The site on NusB, a transcription antitermination protein from Coxiella burnetii, posed a mixed chemical problem: a binder had to cover exposed aromatic rings while accommodating the amides and charges around them. The starting point was a helical minibinder of 74 residues. Every structure and binding effect described here was computed, not measured.

Target: MINKTRHNARRYALQALYQWFFCETKPDALISQFMEEHDLSDTDVAYFKEVVTGTIQHVAIIDELMTAHLDRKISALNPVELSVLRLSIYELLHRKEVPYKVVIDEALELVKEFGAEAGHKYVNAILDVLSSEIRKGV

Starting binder: SEERRERIEKLLEYLEEMKATLVRAARKLYKARERAKEEGSEEAYEELKDAHEKFVMLATLVSDIMRKLEEELQ

Each step modified the baseline, meaning the best design so far. Residues belong to the binder unless marked as the target's or NusB's.

## Step 1: positions 26 and 67

A to I at position 26 was paired with R to V at position 67. A26 had grazed target F22, while R67 had formed a salt bridge with target E81 near the like-charged target R72. Carrying both, the binder was severely impaired in predicted binding. No reliable pose emerged, leaving crowding and the missing salt bridge as possible causes.

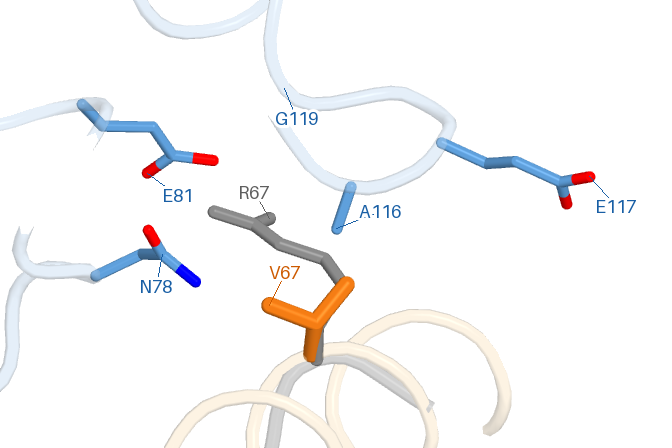
R to V at position 67, overlaid on the earlier pose near target N78, E81 and A116, with the old side chain gray, the new one orange and target residues blue. In every panel, a dashed line is a polar contact in that particular model; the text follows the consensus of the predictions, so the two can differ.

## Step 2: position 64

D to N at position 64 altered a second-helix residue that had only brushed target N78. For this variant, computed binding strength grew, and it became the baseline. N64 hydrogen-bonded to target N78 and rested against target A116. A neutral amide can both donate and accept hydrogen bonds, and was probably cheaper to bury than a carboxylate.

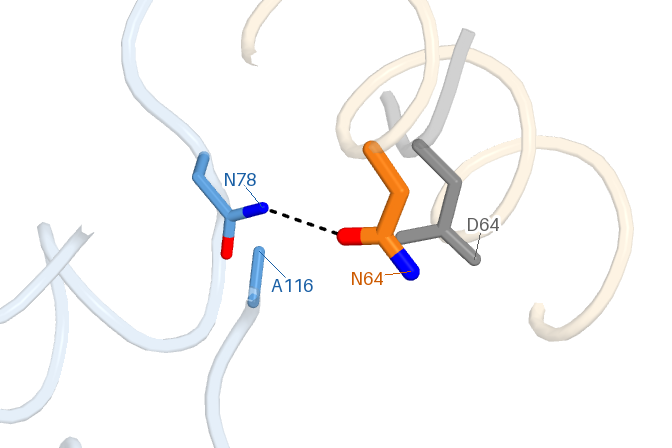
D to N at position 64, with target N78 and A116.

## Step 3: positions 52 and 70

H to F at position 52 came with E to Y at position 70. H52 had leaned on target F22, and E70 had paired with target R72. Computationally, the variant bound far less favorably than the baseline. It could not be placed with confidence, so no contacts explained the loss.

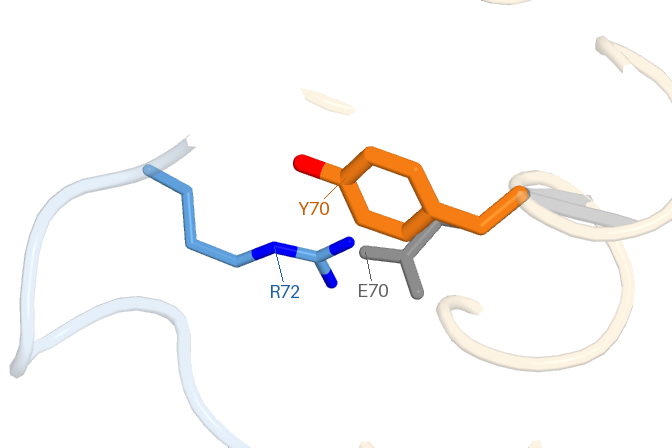
E to Y at position 70, overlaid on the earlier pose beside target R72.

## Step 4: positions 31 and 56

The substitutions were K to R at position 31, which had no lasting target contact, and V to M at position 56, which lay against target Y18 and F22. Predicted binding was essentially unchanged, and neither was kept. R31 stayed unengaged and M56 covered the same rings, suggesting an even exchange of hydrophobic side chains.

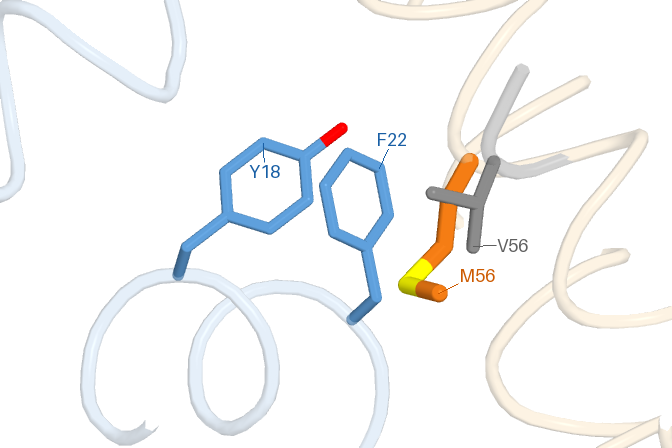
V to M at position 56, with target Y18 and F22.

## Step 5: positions 27 and 63

R to K at position 27 accompanied S to A at position 63. R27, on the first helix, had hydrogen-bonded to the target F21 backbone, lain against target F22 and formed a salt bridge with target E24. S63 had touched target N78. Modelled binding strength shrank sharply, with no dependable pose. Lysine may have lacked arginine's reach, though either substitution could have been responsible.

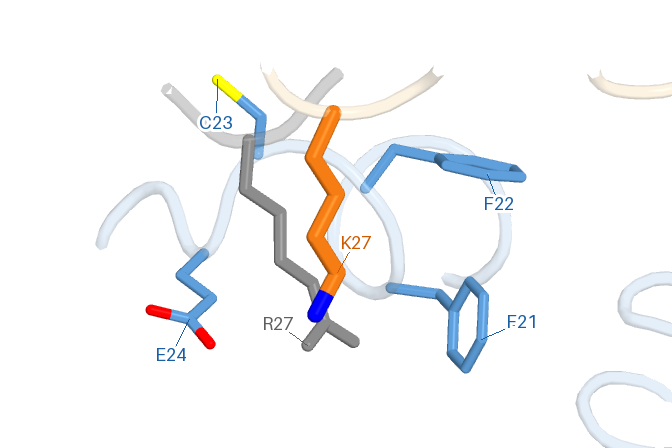
R to K at position 27, with target F21, F22 and E24.

## Step 6: positions 19 and 27

K to L at position 19 was combined with R to K at position 27. K19 had donated hydrogen bonds to the backbone of NusB's S75, A76 and L77. The variant was computed to bind much worse than the baseline, and its placement was uncertain. Leucine's side chain cannot make those bonds, but disturbing R27's network could also have explained the result.

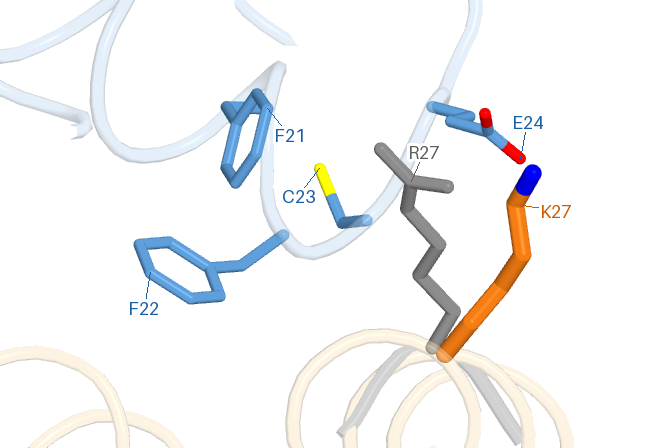
R to K at position 27, overlaid on the earlier pose near target F21, F22 and E24.

## Step 7: positions 19 and 56

K to F at position 19 replaced that backbone-binding lysine, and V to M at position 56 replaced the valine beside target Y18 and F22. The binder was greatly improved in predicted binding and became the baseline.

F19 nestled against target F21, A76 and P79. M56 touched target F22, and its backbone hydrogen-bonded to target Y18. Elsewhere, K49 paired with target E37 and S63 bonded to target N78. Since methionine had made little difference in step 4, the likely driver was F19 covering a nonpolar patch, perhaps in cooperation with M56.

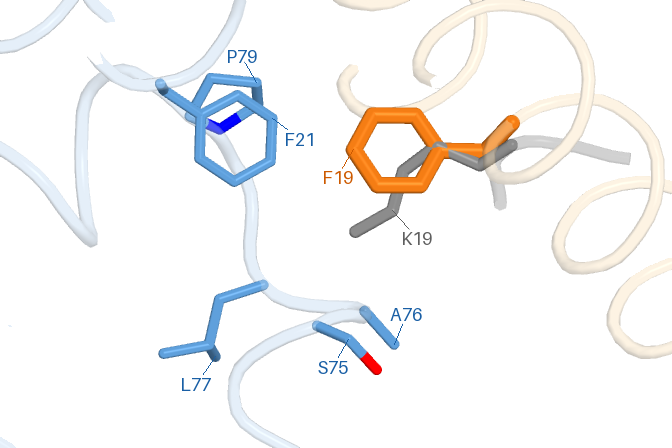
K to F at position 19, with target F21, A76 and P79.

## Step 8: positions 56 and 64

M to V at position 56 and N to D at position 64 restored the starting residues, replacing hydrogen-bond partners of target Y18 and N78, respectively. Expected binding strength fell steeply. The pose shifted, both residues made only glancing contact, and F19 left target F21 and P79. This agreed with the amide preference in step 2, although valine may have contributed.

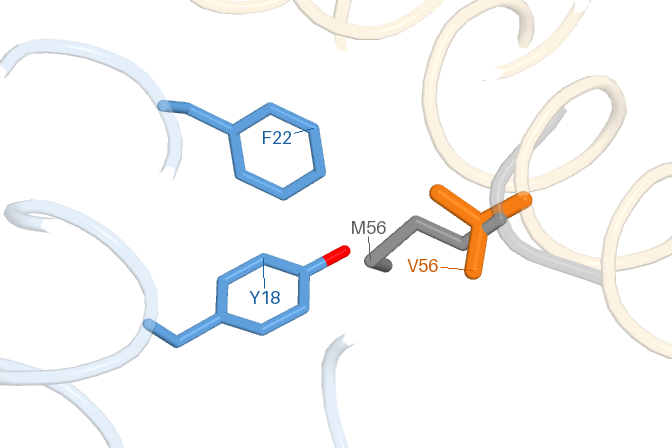
M to V at position 56 near target Y18 and F22, with the old binder overlaid on the new pose.

## Step 9: position 52

H to F at position 52, now alone, replaced a histidine bonded to the target F22 backbone. Computationally, this binder bound less favorably than the baseline. F52 settled against target Q19, while F19 lost target A76. An all-carbon ring apparently could not make up for histidine's polar one.

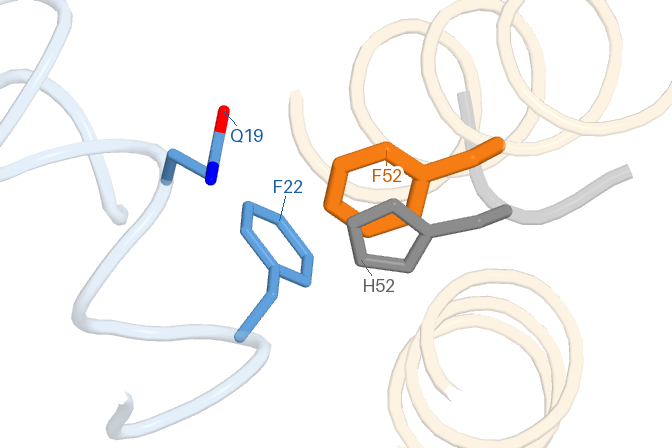
H to F at position 52, with target Q19 and F22.

## Step 10: positions 30 and 56

Y to I at position 30 came with M to V at position 56. Y30 had covered target C23 and T25 and hydrogen-bonded to target Q33, while M56 had engaged target Y18 and F22. Predicted binding was badly impaired, and no convincing complex formed. The shorter, branched side chains may have failed to span the interface.

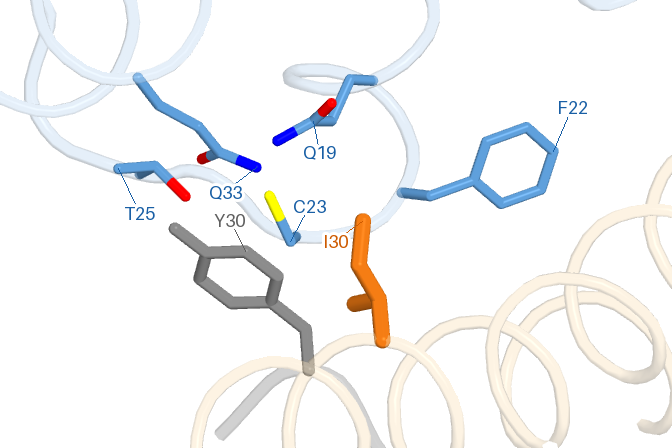
Y to I at position 30, with target C23, T25 and Q33.

## Step 11: position 56

M to P at position 56 changed the residue whose backbone bonded to target Y18. Computed binding strength dropped heavily. P56 still touched target F22, but that bond disappeared, as did the K49 salt bridge to target E37. Proline lacks a backbone NH and probably distorted the second helix.

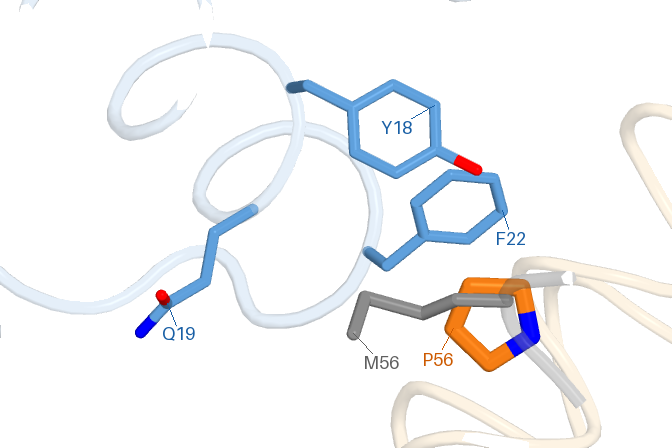
M to P at position 56, with target Y18, Q19 and F22.

## Step 12: positions 67 and 70

R to D at position 67 was joined by E to Y at position 70. R67 had paired with target E81 and touched target A116 and Y122, but sat near target R72, the salt-bridge partner of E70. The variant was modelled to bind more favorably and became the baseline.

D67 formed a salt bridge with target R72 and a hydrogen bond with target N78, despite lying near the acidic target E81. Y70 lay against target R72, and M66 reached target A76. Giving that arginine an opposite charge and an aromatic neighbor plausibly helped, though neither substitution was tested alone.

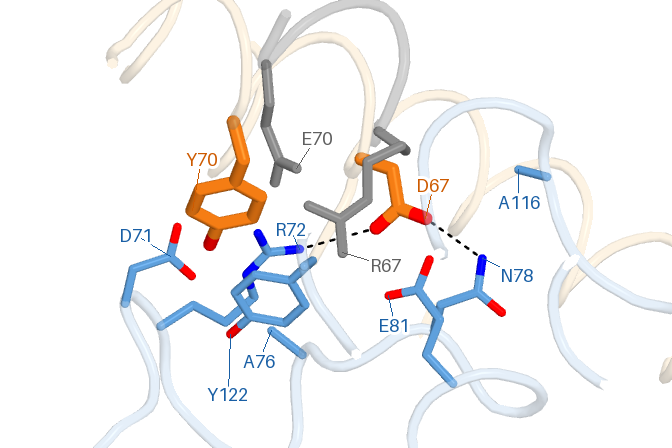
R to D at position 67 and E to Y at position 70, with target R72, N78 and E81.

## Step 13: positions 16 and 27

E to Q at position 16 and R to M at position 27 neutralized a residue touching target A76 and the partner of target E24. Carrying these, the binder was far weaker in predicted binding and had no trustworthy pose. Methionine's inability to reproduce arginine's polar contacts was one plausible cause.

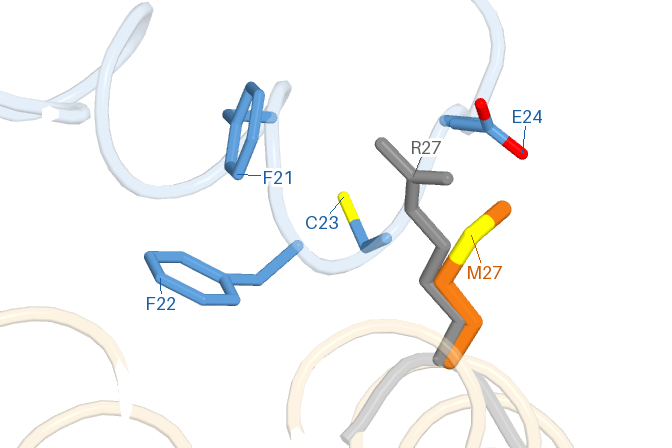
R to M at position 27, overlaid on the earlier pose near target F21, F22 and E24.

## Step 14: position 66

M to Y at position 66 enlarged a side chain resting on target A76. Modelled binding strength shrank markedly. Y66 met target R72 instead, and the binder shifted, pulling F19 off target F21 and P79. The rigid ring probably did not fit where flexible methionine had.

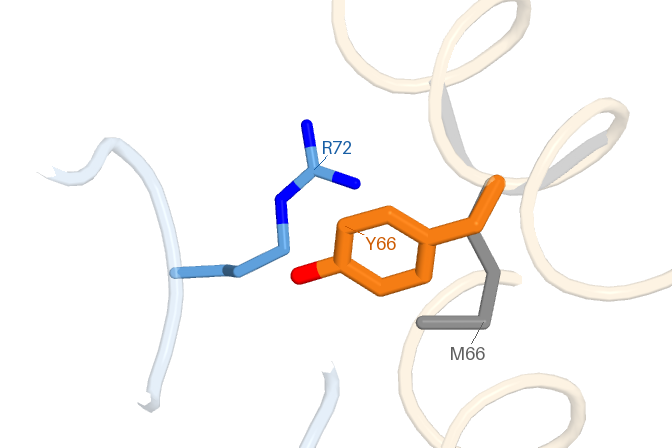
M to Y at position 66 near target R72, with the old binder overlaid on the new pose.

## Step 15: positions 27 and 70

R to E at position 27 and Y to E at position 70 replaced the partners of target E24 and R72. Computationally, binding was much less favorable than the baseline's. E27 only skimmed target F22, and E70 sat near the like-charged target D71. A lost salt bridge and added repulsion probably both counted.

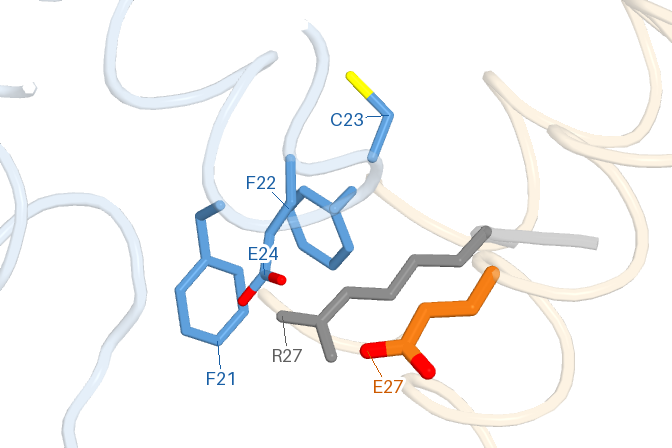
R to E at position 27, with target F21, F22 and E24.

## Step 16: positions 33 and 63

R to T at position 33 and S to L at position 63 changed residues hydrogen-bonded to target Q33 and the target N78 backbone, respectively. Predicted binding suffered greatly. T33 made no stable contact, and although L63 touched target A76, L77 and N78, the pose moved and F19 lost target F21 and P79. Leucine's bulk may have displaced the binder.

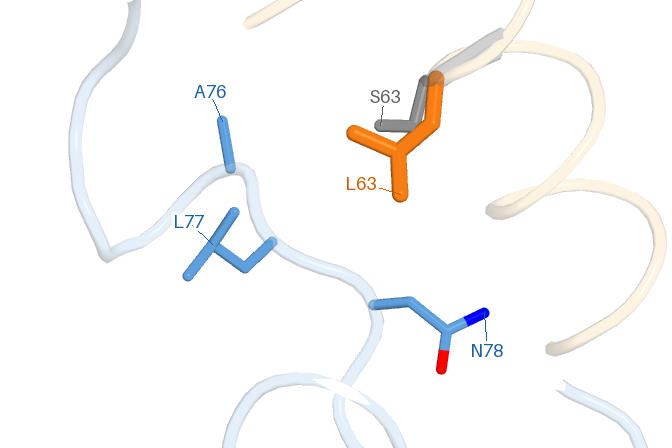
S to L at position 63 near target A76, L77 and N78, with the old binder overlaid on the new pose.

## Step 17: positions 64 and 70

N to L at position 64 accompanied Y to Q at position 70. N64 had engaged target N78 and A116, and Y70 had flanked target R72. Computed binding strength declined sharply. Both new residues scarcely reached NusB, suggesting that the amide's hydrogen bond, the ring's packing or both had mattered.

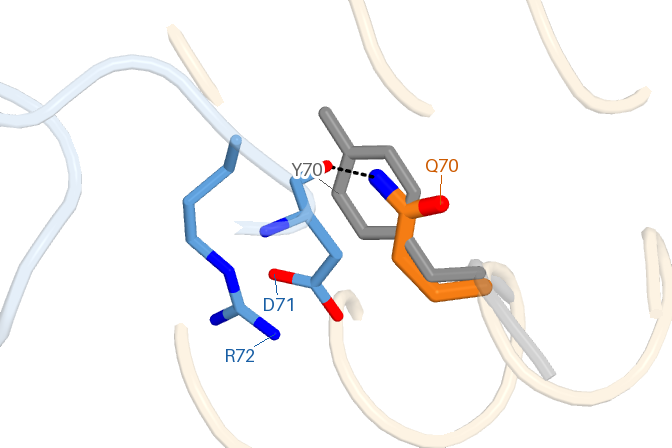
Y to Q at position 70 near target D71 and R72, with the old binder overlaid on the new pose.

## Step 18: positions 27 and 34

R to K at position 27, facing target F21, F22 and E24, came with E to D at position 34, which had grazed target Q33. The variant was predicted to bind far less favorably than the baseline. K27 kept the salt bridge but lost the target F21 backbone bond. D34 was disengaged, and Y30 and R33 lost their bonds to target Q33. Charge alone seemed insufficient at position 27, although lysine was never tested singly.

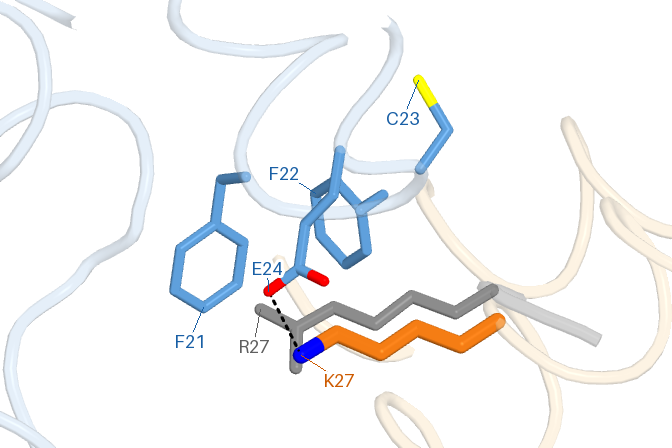
R to K at position 27, with target F21, F22, C23 and E24.

## Step 19: positions 30 and 63

Y to S at position 30 replaced the ring on target C23 and T25, and S to Q at position 63 lengthened a partner of target N78. Modelled binding was strongly impaired. S30 retained only target C23. Q63 bonded to the target A76 backbone, but N64 lost its bond to target N78. Reduced coverage at one position and crowding at the other were plausible causes.

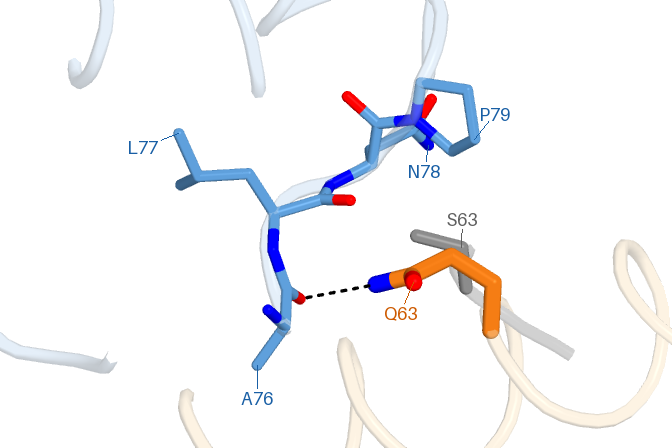
S to Q at position 63, with target A76, N78 and P79.

## What the predictions favored

The best design came from step 12 and was predicted to bind far better than the start, with a confidently modelled interface. It carried K to F at position 19, V to M at 56, D to N at 64, R to D at 67 and E to Y at 70.

Final binder: SEERRERIEKLLEYLEEMFATLVRAARKLYKARERAKEEGSEEAYEELKDAHEKFMMLATLVSNIMDKLYEELQ

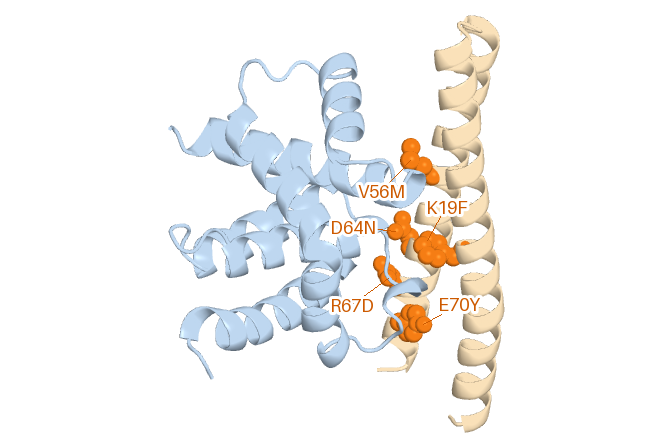
The final complex, with NusB pale blue, the binder pale orange and side chains that differ from the start as orange spheres.

On the first helix, the predictions favored an aromatic ring at position 19 against target F21 and P79, arginine at 27 linking the target F21 backbone to target E24, and tyrosine at 30 across target C23, T25 and Q33. On the second, they favored histidine at 52 and a hydrophobic residue such as methionine at 56 around target F22. A small serine at 63 and a neutral amide at 64 suited target N78, while an acid at 67 together with tyrosine at 70 suited target R72. Support for positions 19, 27, 30, 63, 67 and 70 came from paired substitutions.

The predictions argued against phenylalanine at 52, proline at 56, added bulk at 63 or 66, and replacing R27, even with lysine. They also disfavored new local contacts that came at the price of moving F19 off its nonpolar patch.